A histidine stands on a helix of the target, a MarR family transcriptional regulator, offering a ring that can either form hydrogen bonds or lie against a nonpolar partner. Alanines, a glycine and a pair of tyrosines make up much of the surrounding site.

The target sequence is: MAMREGEFGRILTVLEEADVNGTLTAREICDLLEEHDEAFGSAHRVATVLGRRAQSGEVEVIQGQPYRYRVPDRDN

The binder is a nanobody that starts as: QVQLQESGGGLVQPGGSLRLSCAASGTVNLAGNAGWYRQAPGKERELVASILLFGEKFYAESVEGRFTISRDNVKNTLYLQMNSLKPEDTAMYYCRDLDTGSWGQGTQVTVSS

Backbone model:
């Protein structure tokens, strides 16, 4: 069902295709995935995938109401 | 050996409240990604609420505004506060460590007039 490496790759692809910059909520990313035929089924799953990549430094988690996520350019 | 143990279920009238607890022991840790699931008779187990590693919370649409997930990392305990209970909330409720996939044994919640 869920392929953790595959799921993050799908998120990256959709963000690149949508030419999205800045920070997004898990809901916003989930909606983009659905729009691009890559549905995850829930914002919860998106947040799970992104949170794990934040532990490795690939994703920034910005705590708040709501939480927001950024995949920064590695050259910054 | 049971490493996740739910408690706090019971019989309650519509509109009532219950607070579920899940105690973790051994190698199971509820400080990461954790959640509550439920399973009604004849249905598949479904996610009710989760609390993720950095504290973000998610709820099923059917319980949003009525249920609150929380945890106490010192006690290694996960909670589900259930308010405004409806007959549709009747189910066996399970605690789950989402990082290891471990399940508790479940606690029955029955909402009936």
């Amino acid at each position: 069902m869920a392929m953790r490496e595959g799921e993050f790759g799908r998120i990256l692809t959709v963000l690149e295709e949508a030419d999205v910059n800045g920070t997004l909520t898990a809901r916003e990313i989930c909606d983009l995935l659905e729009e691009h035929d890559e549905a995850f089924g829930s914002a919860h799953r998106v947040a799970t995938v992104l949170g794990r990549r934040a532990q490795s430094g690939e994703v920034e988690v910005i705590q708040g109401q709501p939480y927001r996520y950024r995949v920064p350019d590695r050259d910054n | 050996q049971v490493q996740l143990q739910e408690s706090g279920g019971g019989l309650v009238q519509p509109g009532g409240s219950l607070r579920l607890s899940c105690a973790a022991s051994g190698t199971v840790n509820l400080a990461g990604n954790a959640g509550w699931y439920r399973q009604a008779p004849g249905k598949e187990r479904e996610l009710v609420a989760s609390i993720l590693l950095f504290g973000e919370k998610f709820y099923a649409e059917s319980v949003e505004g009525r249920f609150t997930i929380s945890r106490d990392n010192v006690k290694n305990t996960l909670y589900l506060q259930m308010n405004s209970l409806k007959p549709e909330d009747t189910a066996m409720y399970y605690c789950r460590d989402l990082d290891t996939g471990s399940w508790g044994q479940g606690t029955q919640v029955t909402v009936s007039s």

All structures here are computed, and the effects on binding are estimates that no experiment has checked. Residues are numbered sequentially along each chain, not by an antibody scheme.

At the outset, the binder's framework Leu47 and CDR2 Ser50 meet that histidine, His44. Further along CDR2, Leu52, Leu53, Phe54, Glu56 and Phe58 spread over the target's helical surface and out to Tyr67 and Tyr69, while Asp99 in CDR3 pairs with target Arg52. Each step makes a substitution in the best binder so far, the baseline, and is judged against it.

What does F58V do in CDR2? It is predicted to impair binding severely. The Phe58 ring covers target Ala26, Ala43, His44 and Ala47, and with valine the binder has no reliable placement. Alanines project very little, so a short side chain probably cannot reach them.

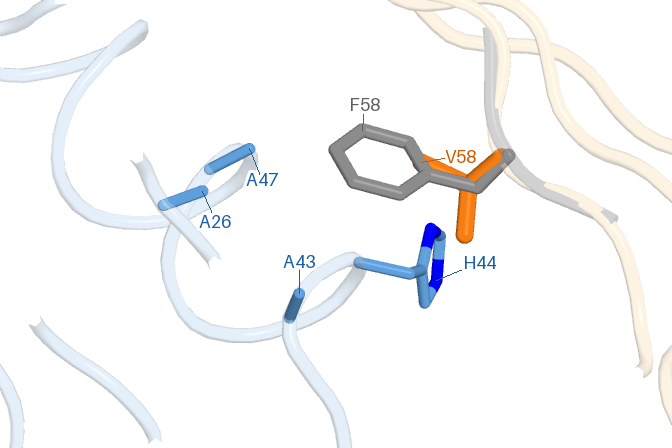
F58V laid onto the baseline pose, with the old side chain gray, the new one orange, and target Ala26, Ala43, His44 and Ala47 blue. Throughout, dashed lines are the polar contacts of just the one model drawn; the discussion ignores those that don't recur across predictions.

How does S50P, also in CDR2, fare? It ranks better and becomes the baseline. Serine's hydrogen bond to target His44 gives way to proline packing against the same residue. Nonpolar contact may be worth more here than a bond for which water competes.

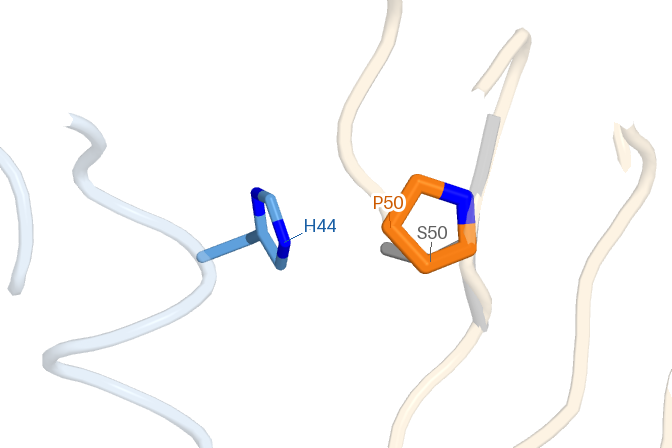
S50P beside target His44.

What follows from F54H in the same loop? The modelled interaction gets much weaker. Phe54 rests against target Gly51, Ala54, Gln55 and Val61 and makes a backbone hydrogen bond to Tyr67, whereas the variant has no dependable pose. Histidine's smaller, more polar ring presumably suits this largely nonpolar patch poorly.

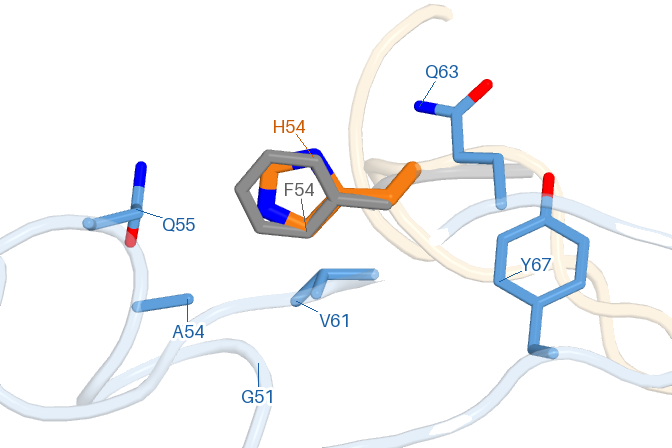
F54H overlaid on the baseline pose near target Gly51, Ala54, Gln55, Val61 and Tyr67.

And D99N, over in CDR3? It scores far below the baseline. Asparagine keeps roughly the shape of Asp99 but lacks the charge for its salt bridge to target Arg52, and the docking becomes uncertain. That suggests negative charge is useful in this loop.

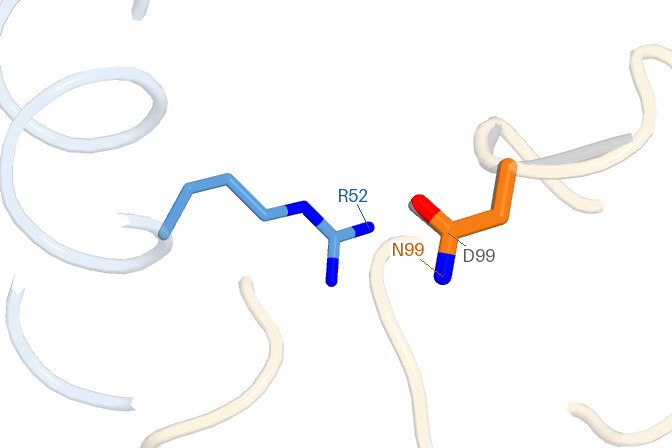
D99N placed on the baseline pose next to target Arg52.

What happens with D99Y? This too ranks far worse. A neutral aromatic ring replaces the partner of target Arg52, and no convincing complex emerges. Lost charge is the common thread with asparagine, although bulk may add to the cost.

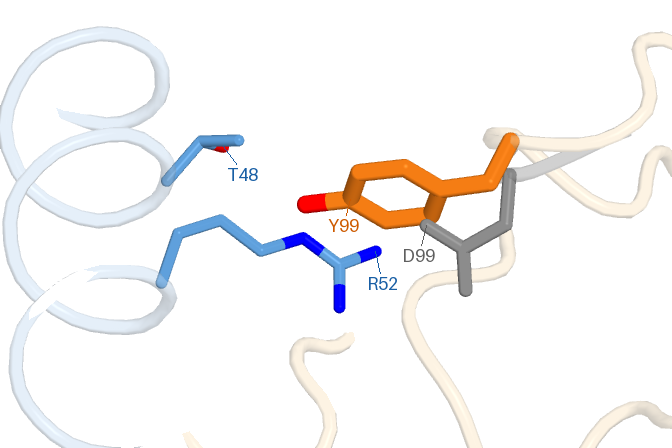
D99Y superimposed on the baseline pose, with target Thr48 and Arg52.

Back in CDR2, where does L52F land? Far below the baseline. Leu52 sits against target Ala47, while the phenylalanine variant cannot be placed with confidence. A broad, rigid ring may not fit so close to the helix.

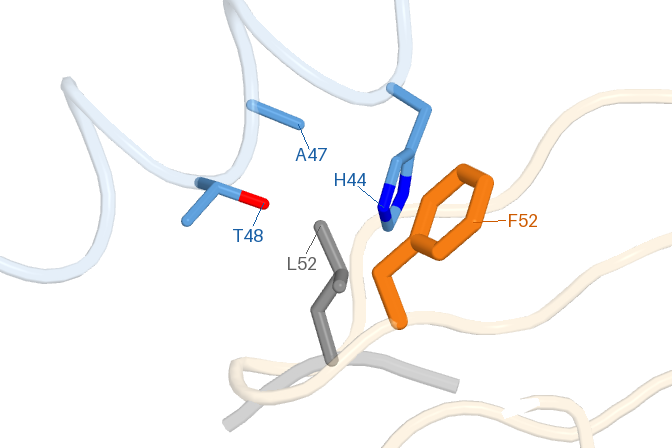
L52F with target His44, Ala47 and Thr48.

What is the effect of F54K? Predicted binding is greatly impaired. The ring that lies over target Gly51, Ala54, Gln55 and Val61 becomes a flexible, charged chain, leaving the pose unresolved. As with histidine, a polar group is probably costly to bury here.

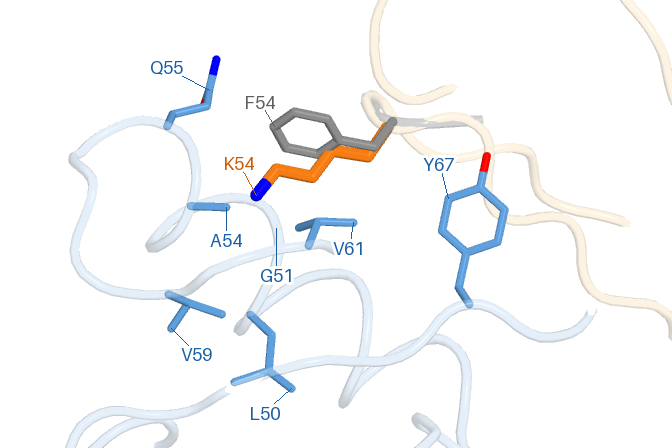
F54K set on the baseline pose among target Gly51, Ala54, Gln55, Val61 and Tyr67.

How about L98E in CDR3? It is predicted to improve binding and joins S50P in the baseline. Neither leucine nor glutamate touches the target consistently, and the salt bridge from binder Asp99 to target Arg52 disappears, so the contacts do not explain the gain. Added negative charge may help, which would agree with the Asp99 results, but that particular bridge is evidently dispensable in this design.

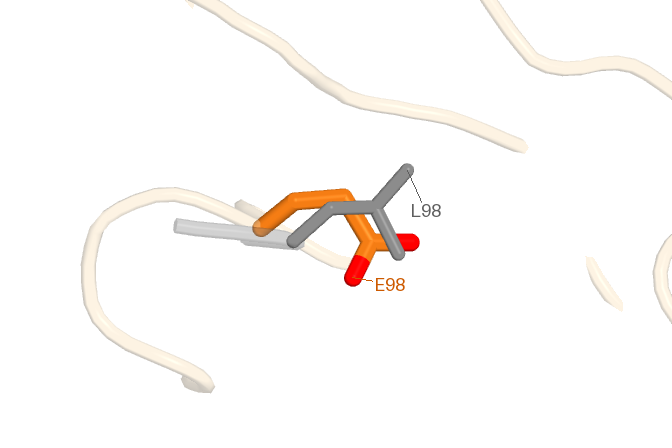
L98E, with no target residue near enough to draw.

What does F58L bring? A much weaker modelled interaction. Phenylalanine's coverage of target Ala26, Ala43, His44 and Ala47 is replaced by no trustworthy arrangement. Leucine is hydrophobic and longer than valine, so the patch seems to call for the breadth of a flat ring.

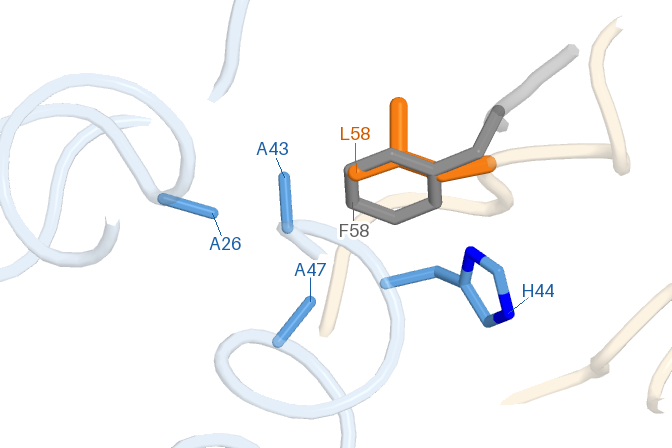
F58L facing target Ala26, Ala43, His44 and Ala47.

How does the design respond to E56W in CDR2? It ranks far worse. Glu56 lies along target Tyr67 and hydrogen-bonds to Tyr69, but with tryptophan the binder's position is in doubt. A carboxylate readily accepts a hydrogen bond from a tyrosine hydroxyl, a role the bulky indole is unlikely to fill.

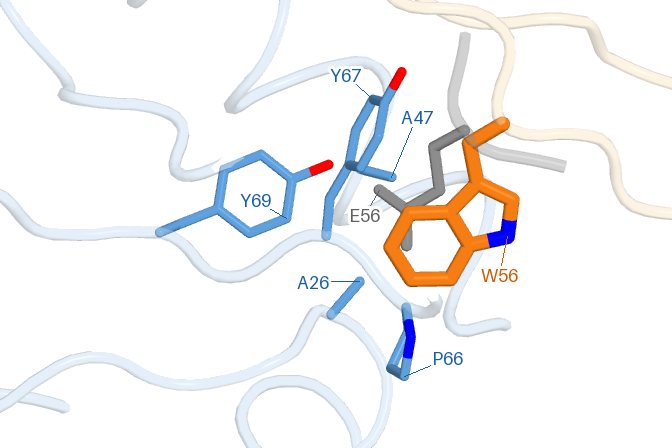
E56W near target Pro66, Tyr67 and Tyr69.

What comes of F58T? The variant scores far below the baseline. Short, polar threonine replaces the ring spanning target His44 and the nearby alanines, and no clear pose results. Like valine and leucine, it probably leaves too much of that surface uncovered.

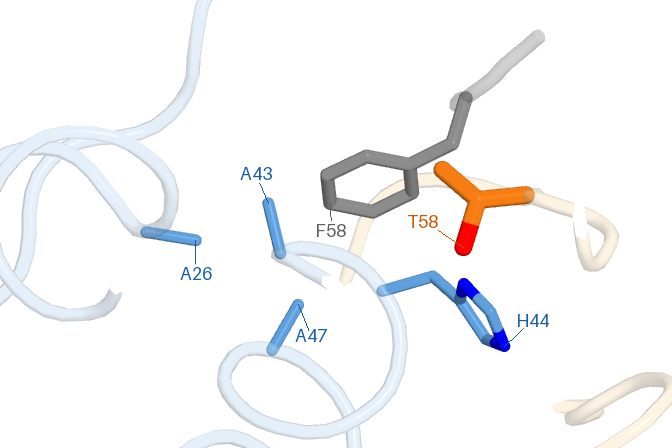
F58T opposite target Ala26, Ala43, His44 and Ala47.

And what of L52Y? It is predicted to impair binding sharply. In this baseline Leu52 touches target His44 as well as Ala47, while the tyrosine variant finds no assured fit. Together with phenylalanine, it points to limited room at this position.

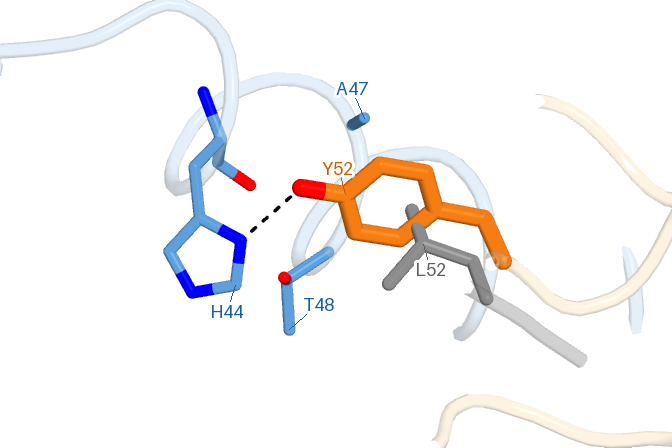
L52Y alongside target His44, Ala47 and Thr48.

What does L53W do, one position along? The modelled interaction gets stronger, and the substitution is carried forward with S50P and L98E. Leu53 contacts only target Gln55, whereas tryptophan lies across Gly51, Ala54 and Gln55 and hydrogen-bonds to the Gly51 backbone. Glycine leaves the helix backbone exposed, which plausibly suits a flat ring bearing an NH donor.

The binder's neighbouring residues adjust too. Phe54 trades target Ala54 and Gln55 for packing against Tyr67 and Tyr69, and Leu52 lets go of His44.

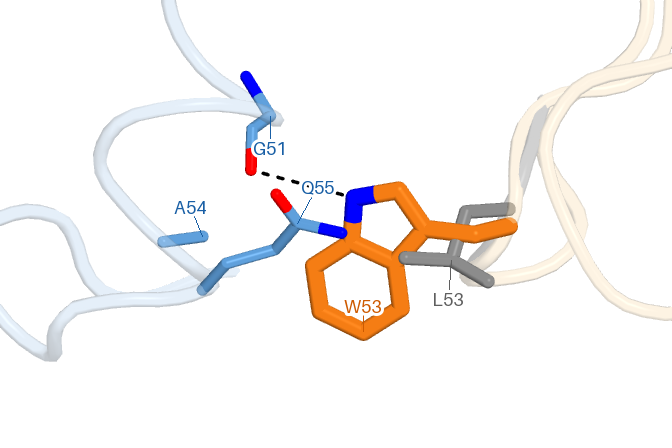
L53W against target Gly51, Ala54 and Gln55.

With Trp53 in place, how does L52F compare? Again it ranks far worse. Here the contacts can be read: phenylalanine reaches target His44 and Thr48 in addition to leucine's partner Ala47, but binder Trp53 loses its packing against Gly51. The larger ring may prop the loop away from the helix, so touching more residues need not mean fitting better.

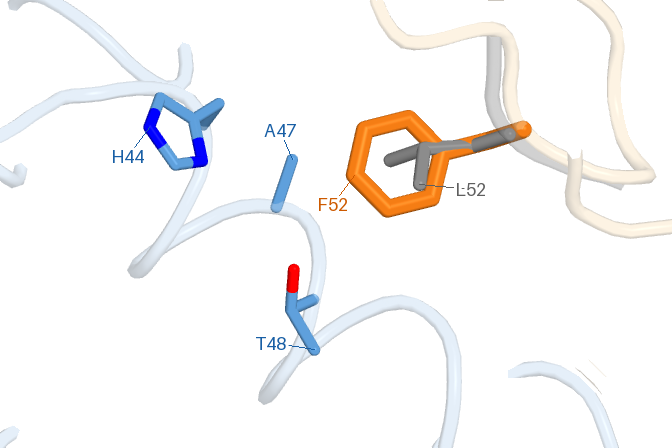
L52F in the Trp53 design, with target His44, Ala47 and Thr48.

What is the result of G55I in CDR2? It scores far below the baseline. Gly55 makes a backbone hydrogen bond to target Tyr67, and with isoleucine the complex is no longer well defined. Glycine permits tight turns and close approaches that a branched side chain likely obstructs.

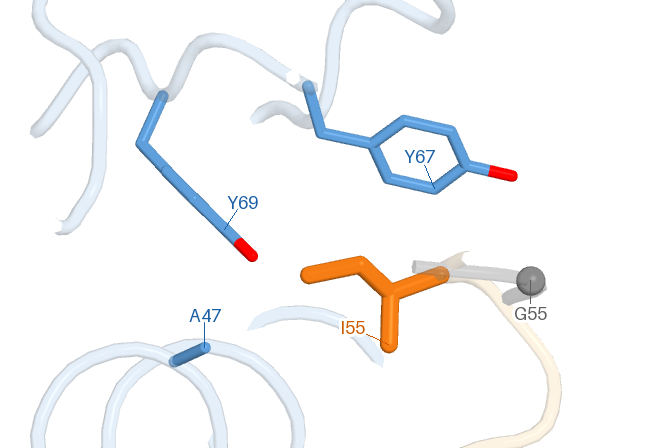
G55I laid over the baseline pose near target Ala47, Tyr67 and Tyr69.

Where does F54L rank? Worse than the baseline, though the drop is smaller than those seen earlier with histidine and lysine. Leucine keeps the contact with target Val61 and the backbone hydrogen bond to Tyr67, but gives up the ring's packing against Gly51, Tyr67 and Tyr69. A backbone hydrogen bond gained between binder Glu56 and target Tyr67 does not make up the difference. A smaller hydrophobic side chain apparently does only part of the job.

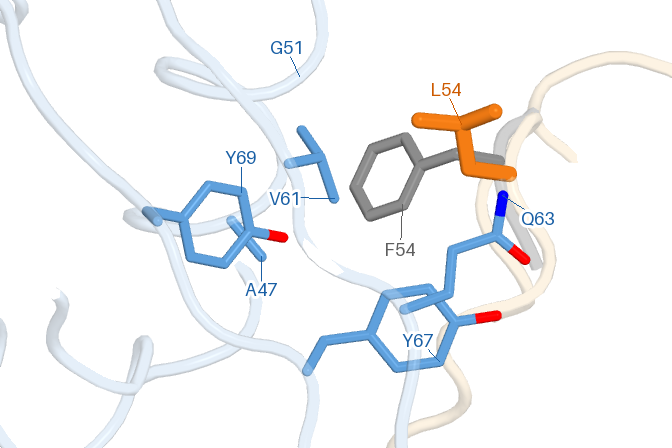
F54L amid target Gly51, Val61, Tyr67 and Tyr69.

The best design overall is S50P+L98E+L53W, which ranks far better than the start and has a confidently predicted interface.

Its sequence is: QVQLQESGGGLVQPGGSLRLSCAASGTVNLAGNAGWYRQAPGKERELVAPILWFGEKFYAESVEGRFTISRDNVKNTLYLQMNSLKPEDTAMYYCRDEDTGSWGQGTQVTVSS

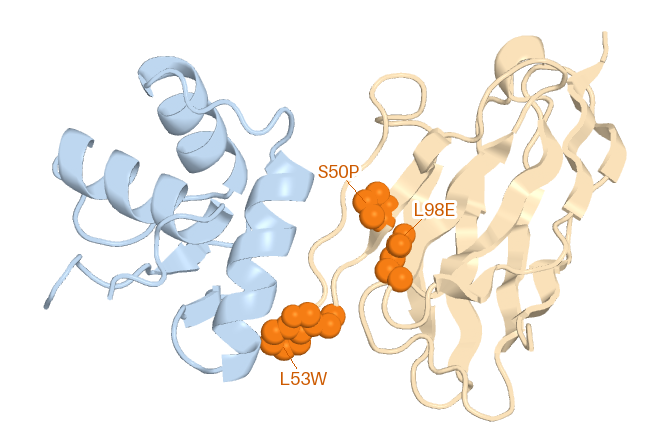
The whole final complex, with the target pale blue, the binder pale orange, and the side chains from S50P+L98E+L53W as orange spheres.

What, then, does this target want from a binder? The predictions favor an interface carried by CDR2, with aromatic rings laid over small target residues. Binder Phe58 covers Ala43, His44 and Ala47; Trp53 covers Gly51, Ala54 and Gln55 while bonding to the backbone; and Phe54 reaches from Gly51 to Val61 and the tyrosines. Around these rings they favor compact side chains, with Pro50 against target His44, Leu52 against Ala47 and Gly55 beside Tyr67, plus Glu56 as a hydrogen-bond partner for target Tyr69. In CDR3 they favor acidic residues at positions 98 and 99, although neither holds a steady contact in the final complex.

The changes to avoid, by the same predictions, are smaller or more polar side chains at binder positions 54 and 58, aromatic rings at 52, bulky replacements at 55 and 56, and loss of the charge at 99.